The target was a fungal glutathione S-transferase, from an enzyme family known for attaching glutathione to reactive compounds. The site spanned loops near its N-terminus, parts of several helices and its C-terminal tail.

Target sequence: MSSSNITLYTWPTPNGIKASITLEELGLPYKTEPIDISTNIQKEEWFLKINPNGRIPAITDGSQRVFESGSIMLYLADKYDADRKISYAPGTPEYIEQVSWLMFQMGGLGPMQGQANHFRLFAGARSDYGIKRYIDETKRLYSVLESRLKESPYLAGSKYTIADIANYAWVRSGPSALEIDLSEFPTLKKWSDEISKRAAVQKGVDVPPPRPYRRGSQRVFPERSC

The starting design was a 90-residue minibinder: MMGIAPAHVEPETPPAYIDVWAENPEEADLAADVMAKYIRKHGVEILAIGKMSGRRRRVFIRADTREELKRKIELIFDDVLEEIREIESR

A model of the two together, with the target as the first chain:
């Protein structure tokens, strides 16, 4: 195993857990730096040197920075998954299938479900149109995953990979966040339920671990500034 | 053991979420039910309750203004911590 010196900058979000699940599946040692995104710490100059887009997750591995959740997963798999536990090797036909389903999540599922989350859970003004538009697209993307999983046990083929991790991290929140009934996608539901039972997944979805509230420590109302 | 995390409030808007956590899924569900009860008692809207892990539930909330949300969160947390303490002392 290659020597590593990994710090994960993260918060418990669907994108954040893509990175932590991957680290746990690979059994890699890592330090966790919680980045409470409500405080805008991710927009500070020191963090922008790690991720110029000011978002989580991001990692450093010694002097190497990696940002974008999909890039983190590819970096970790390419560098540390020598036994191909959760990846296909570059140059195999399955490798590009894996990358395609990873990019499906990065360019499609994440952004569209993220907008649905925004309109339903985070927008100051309510928008029934925005909610419906992006839930409808999210469900369409779930149907694409459903169709693929009817043909294949996992997205890239017979093996559970980073493509599955990436899509699972978002699919798992659809029922509670958006009231999406996964029984409409029974193969996707079975796939999601099986993945949820993995020990590495159970650990990775709980990163960073909870920090207890203490009386007088509520500092999540940042001052308004121009 | 059940607990709450400091509230996550969006910088520009009234939407927020509050994570509750416990040592196991049954206690995490209980903590979420207690949190939801007191959120509703103080007139705050619940938008969703998410299972973030076996140990963590996320309660998404909304109030009309940021000032109202800030004040009500403090009251909600006092109520929740009191009830959690009582439950855990049994």
């Amino acid at each position: 195993m290659s020597s590593s010196n990994i710090t994960l900058y993260t918060w418990p979000t669907p994108n954040g857990i893509k990175a932590s699940i991957t680290l746990e599946e690979l059994g890699l040692p890592y330090k966790t730096e919680p980045i409470d995104i409500s405080t805008n710490i991710q927009k500070e100059e020191w963090f922008l040197k790690i991720n110029p887009n000011g978002r989580i997750p991001a990692i450093t591995d010694g002097s190497q920075r990696v940002f974008e959740s999909g890039s983190i997963m590819l970096y970790l798999a390419d560098k540390y998954d020598a036994d191909r536990k959760i990846s296909y090797a570059p140059g195999t036909p399955e490798y590009i299938e894996q990358v395609s389903w990873l990019m499906f999540q990065m360019g499609g599922l994440g952004p569209m479900q993220g907008q649905a989350n925004h309109f339903r859970l985070f927008a100051g003004a309510r928008s029934d149109y925005g909610i419906k538009r992006y839930i409808d697209e999210t469900k369409r993307l779930y149907s694409v995953l459903e169709s693929r999983l009817k043909e294949s046990p996992y997205l890239a083929g017979s093996k559970y990979t980073i493509a599955d991790i990436a899509n699972y991290a978002w699919v798992r929140s659809g029922p509670s966040a958006l009231e999406i009934d996964l029984s409409e996608f029974p193969t996707l539901k079975k796939w999601s339920d099986e993945i949820s039972k993995r020990a590495a997944v159970q650990k990775g979805v709980d990163v960073p671990p909870p920090r207890p509230y203490r009386r007088g420590s509520q500092r999540v109302f940042p001052e308004r500034s121009c | 053991m059940m607990g709450i995390a400091p509230a996550h409030v969006e910088p520009e808007t009234p939407p927020a979420y509050i994570d509750v956590w416990a040592e196991n899924p049954e206690e995490a569900d209980l903590a979420a039910d207690v949190m939801a009860k007191y959120i509703r008692k103080h007139g705050v809207e619940i938008l969703a309750i998410g299972k973030m892990s076996g140990r963590r539930r996320r309660v998404f909330i909304r109030a009309d203004t940021r000032e109202e949300l800030k004040r009500k969160i403090e009251l909600i947390f006092d109520d929740v911590l009191e009830e959690i303490r009582e439950i855990e002392s049994r």

All structures and outcomes described here were predicted by computation, and none was measured. Changes always refer to binder residues.

Trial 1, P15F/K51Y/R58M, ranked worse than the starting design. In strand 2, F15 extended proline's contact with target F122 to L121 and A123, while position 51 stayed peripheral. M58, in strand 4, lost arginine's hydrogen bond to the target P12 backbone, which may have outweighed the added packing.

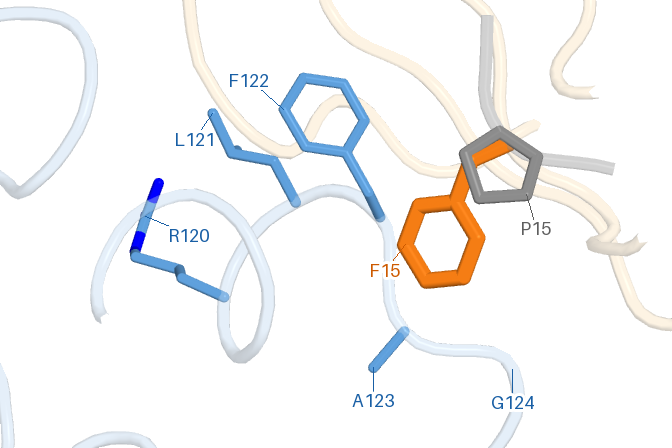
P15F beside target R120 to G124, with the old side chain gray, the new one orange and target residues blue. In every panel, a dashed line is a polar contact in that particular model; a bond that most other predictions lack is treated as absent in the text.

Trial 2, I4R/R56G, ranked far worse, and the binder could not be placed reliably. Binder I4 had paired backbones with target Y213. Binder R56 had lain against target P12 and P210, formed a salt bridge with D206 and hydrogen-bonded to the P208 backbone. Glycine offers no side chain for this, though either change could have been responsible.

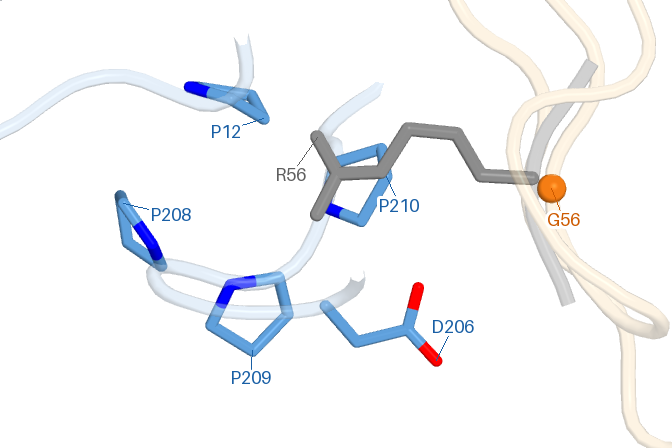
R56G near target P12, D206 and P208 to P210.

In trial 3, S53T/R66Y also ranked far worse, leaving no dependable pose. Binder S53 had hydrogen-bonded to target D206, whereas R66 only grazed target P222. Threonine's extra methyl may have crowded a close polar contact, but it was not tested alone.

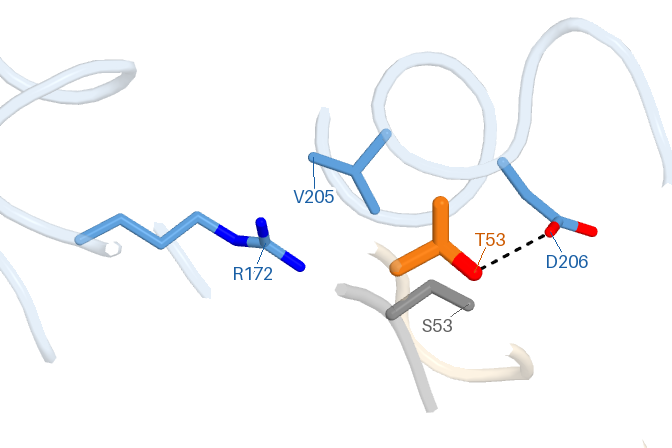
S53T beside target R172, V205 and D206.

Trial 4 combined P15T/A48Y/I73V and ranked far worse. T15 still touched target F122, and Y48 pressed against target L121, S176 and A177, which alanine had scarcely reached. However, the shorter V73 lost target F221, the binder shifted, and its I4 left target Y213.

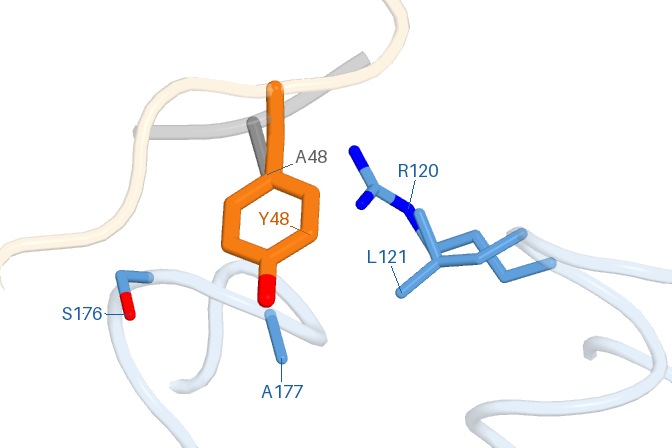
A48Y among target R120, L121, S176 and A177.

L47K/R58K/F60I, trial 5, ranked far worse. K47 kept a backbone hydrogen bond to target R120 but lost leucine's packing against L121, and I60 hardly reached target L121 and F122, where the phenyl ring had rested. K58 lost the bond to target P12, and the pose moved. Uncovering the hydrophobic patch probably contributed.

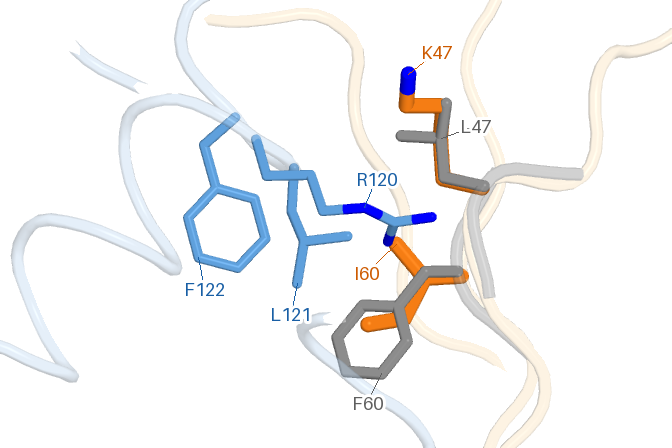
L47K/F60I facing target R120, L121 and F122.

Trial 6, E10V/D19G/A48K, ranked far worse, with no trustworthy placement. Binder E10 had leaned on target F122, while D19 and A48 made only glancing contacts. Glycine may have loosened strand 2, or lysine may have fitted poorly near target L121.

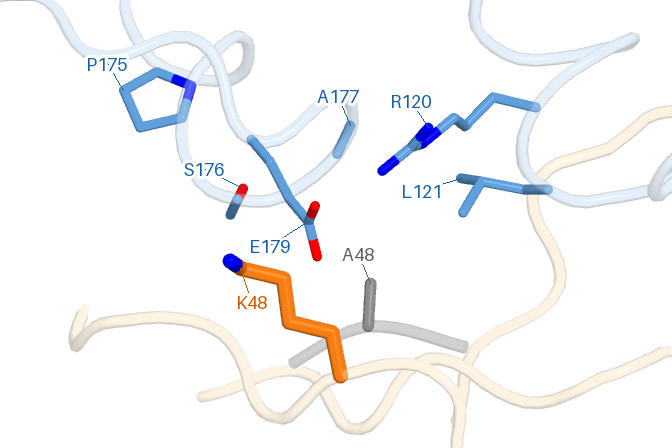
A48K near target R120, L121, S176 and A177.

With L47W/M52W/D78Q, trial 7 ranked far worse and left the pose uncertain. Binder L47 and M52 had tied strand 3 to target R120 and R172 through backbone hydrogen bonds, while D78 merely brushed target R215. Bulky tryptophans could have obstructed the strand's close approach.

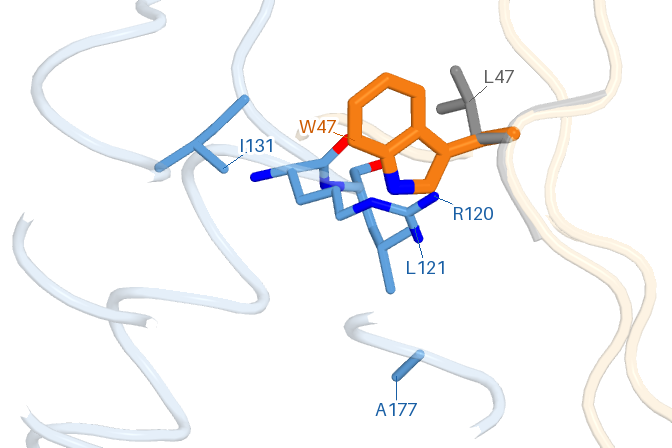
L47W, overlaid on the parent pose, near target R120, L121, I131 and A177.

Trial 8, A7P/D19N/I73L, ranked far worse. P7 and L73 both gained packing against target V220, N19 lost a faint contact with target P12, and the binder shifted. Proline lacks a backbone NH and often distorts strands, so it may have harmed strand 1 despite the new contact.

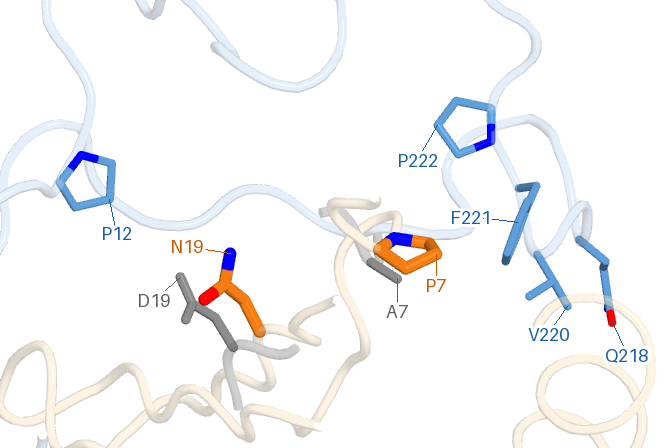
A7P/D19N with target P12, Q218 and V220 to P222.

The conservative pair T13S/R62K ranked worse in trial 9. In the binder's loop, S13 kept the hydrogen bond to the target F122 backbone but stopped touching G124. K62 bonded to the backbone of target G124 alone, where arginine had also reached A123. Arginine's branched head may have been worth its proximity to the positive target R126.

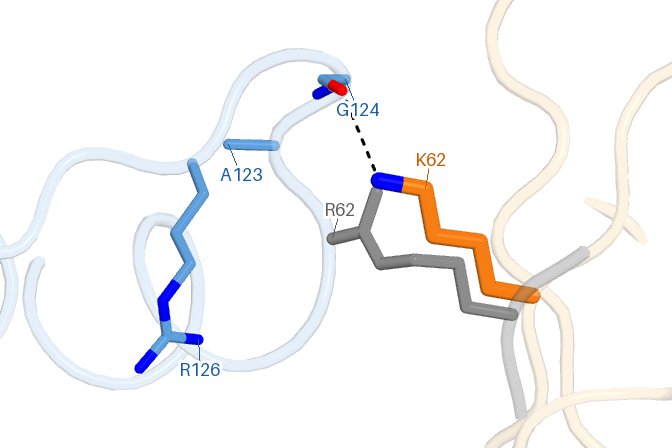
R62K beside target A123, G124 and R126.

Trial 10, P6D/G50M, ranked better and became the parent sequence. In strand 1, D6 exchanged proline's contact with target Y213 for packing against W11 and a salt bridge to R219. In strand 3, M50 covered target S176 and A177, a helical surface glycine had hardly touched. Charge pairing, filled space or both plausibly helped, even though binder R56 lost its salt bridge.

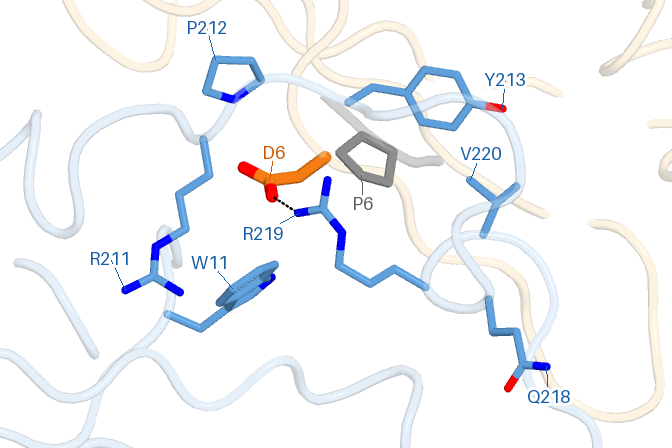
P6D with target W11, Y213, R219 and neighbouring tail residues.

Against this new parent sequence, G3V/A5M/H8K ranked far worse in trial 11. K8 traded histidine's contact with target S38 for W11 and a salt bridge to D36, but V3 and M5 only skimmed the target's tail. The pose moved and binder I4 lost target Y213, suggesting that strand 1 had given up an anchor without an adequate replacement.

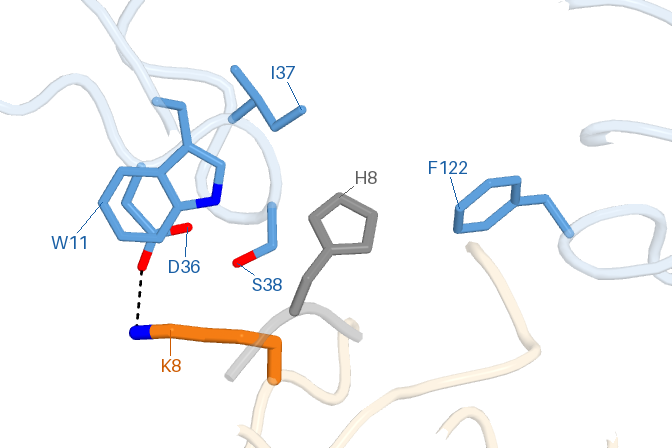
H8K near target W11, D36, I37, S38 and F122.

Trial 12, T13S/L81E/I84L, ranked about the same and was not kept. S13 swapped packing against target G124 for a hydrogen bond to the F122 backbone. In helix 2, E81 replaced hydrophobic contact with target Y213 by a salt bridge to R215, while position 84 stayed off the interface. These exchanges may have balanced out.

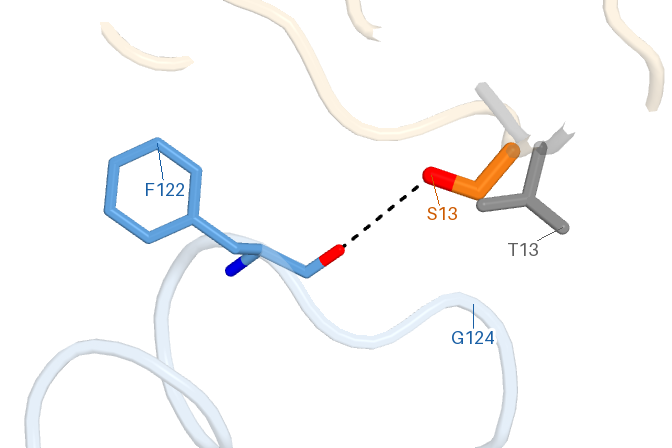
T13S beside target F122 and G124.

In trial 13, A5M/T13S/L75K ranked far worse. M5 touched target P210 as alanine had, S13 only grazed target F122, and position 75 had no lasting contact before or after. Elsewhere, binder D6, P15 and R56 each lost some packing, so the harm may have been indirect.

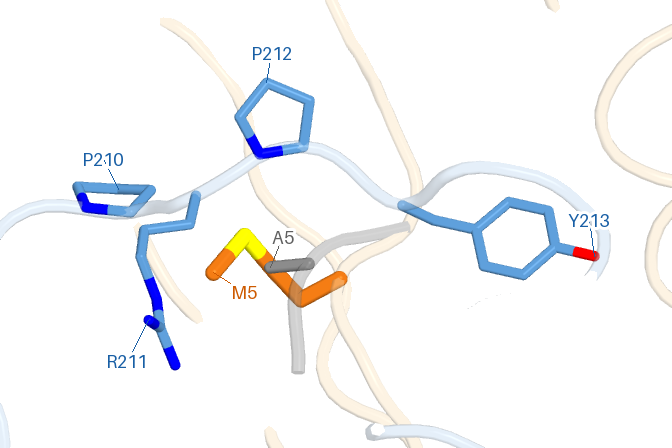
A5M alongside target P210 to Y213.

Trial 14, A5M/M52L, ranked worse. M5 added a backbone hydrogen bond with target Y213, and L52 preserved the one to target R172. Binder E45 and R62 lost contacts with target R126, but the changed residues' own contacts did not explain the result.

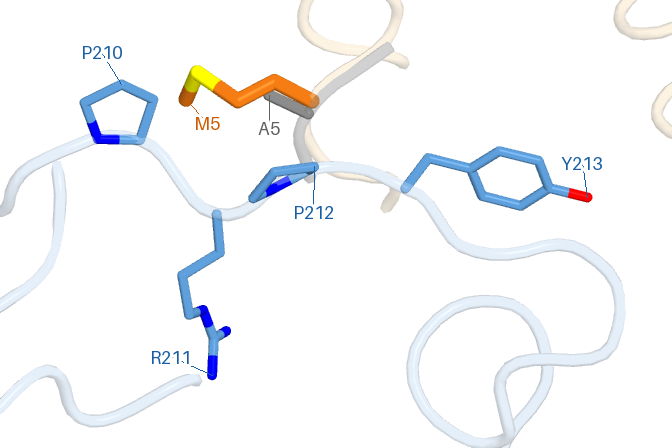
A5M with target P210, R211, P212 and Y213.

G3V/P15N/I49K ranked better in trial 15 and was carried forward. Where glycine had made no lasting contact, V3 packed against target F221 and paired backbones with it. The pose shifted: binder I4 left target Y213 for P210 and Q218, and binder A5 paired with target R219. N15 kept proline's contact with target F122 and added a hydrogen bond to the L121 backbone, while position 49 remained marginal. Valine favors strands and may have supported the new pairing, but G3V had also appeared in trial 11, so it could not take the credit alone.

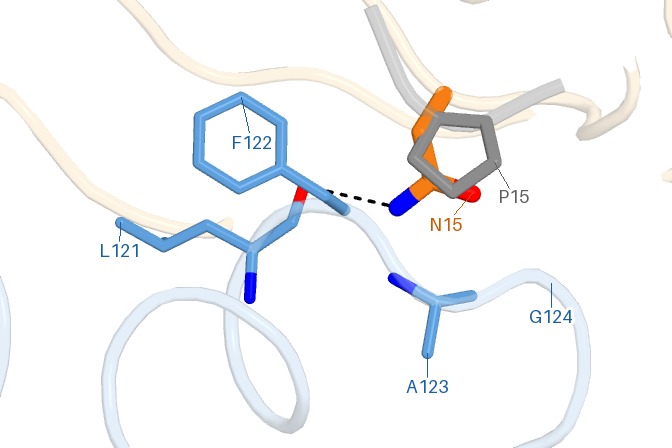
P15N beside target L121 to G124.

Trial 16, V3I/V9I/M52L, ranked roughly level with the new parent sequence, which was retained. I3 held target F221 as valine had, I9 still only brushed target S38, and L52 kept the backbone bond to target R172. Similar hydrophobic side chains seemed interchangeable here.

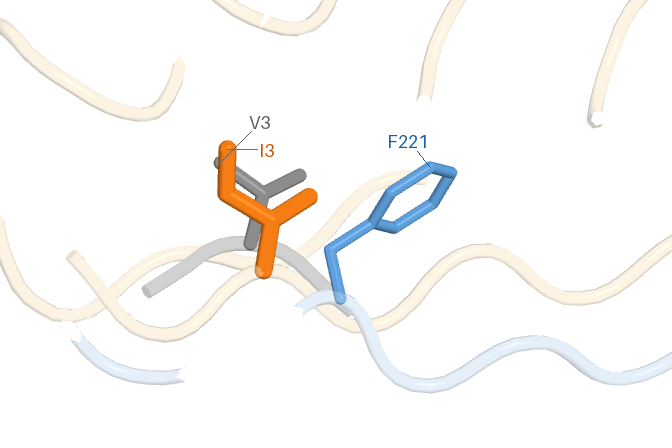
V3I against target F221.

A5M/E10Q left the ranking essentially unchanged in trial 17 and was not adopted. M5 kept the backbone pairing with target R219 but lost alanine's contact with F221, and Q10 rested on target F122 as glutamate had. Binder D6 and A7 lost hydrogen bonds to the target's tail, at little apparent cost.

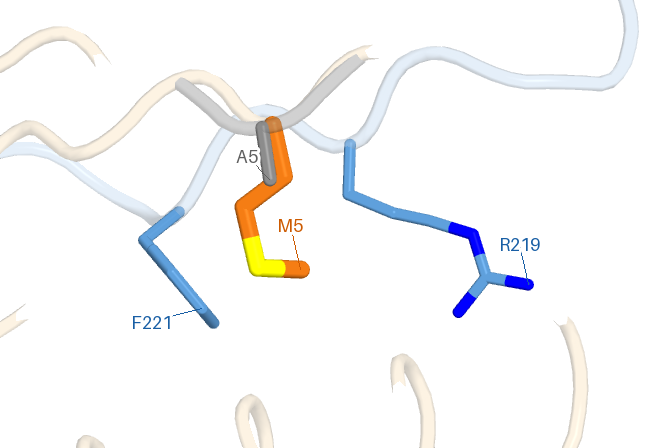
A5M near target R219 and F221.

The best design came from trial 15, carried G3V/P6D/P15N/I49K/G50M, and ranked far better than the start, with a confidently predicted interface: MMVIADAHVEPETPNAYIDVWAENPEEADLAADVMAKYIRKHGVEILAKMKMSGRRRRVFIRADTREELKRKIELIFDDVLEEIREIESR

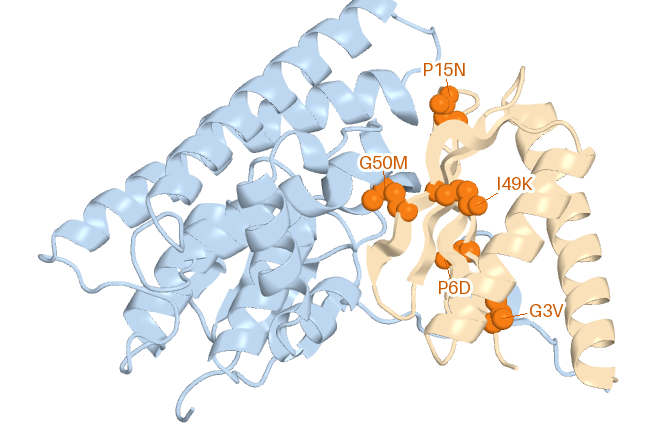
The final complex, with the target pale blue, the binder pale orange and side chains that differ from the start as orange spheres.

Overall, the predictions favored a binder whose first strand paired with the target's tail, through backbone bonds from positions 3, 5 and 7 to target F221, R219 and S217. Valine or isoleucine suited position 3, and the hydrophobic binder residues F77, V80, L81 and I84 surrounded target F221, while the acidic E74 and D78 met target R219. Aspartate at 6, asparagine at 15 and methionine at 50 were favored in combination with other changes, with D6 finally contacting target Q218.

On the target's body, the predictions favored keeping hydrophobic L47 and F60 over the target's L121 and F122 patch, a small hydrogen-bonding S53 beside target D206, and arginines at 56, 58 and 62 reaching the target backbone. They disfavored designs with proline at 7, large residues at 48, lysine or tryptophan at 47, or replacements for those arginines, although every such warning came from changes made together.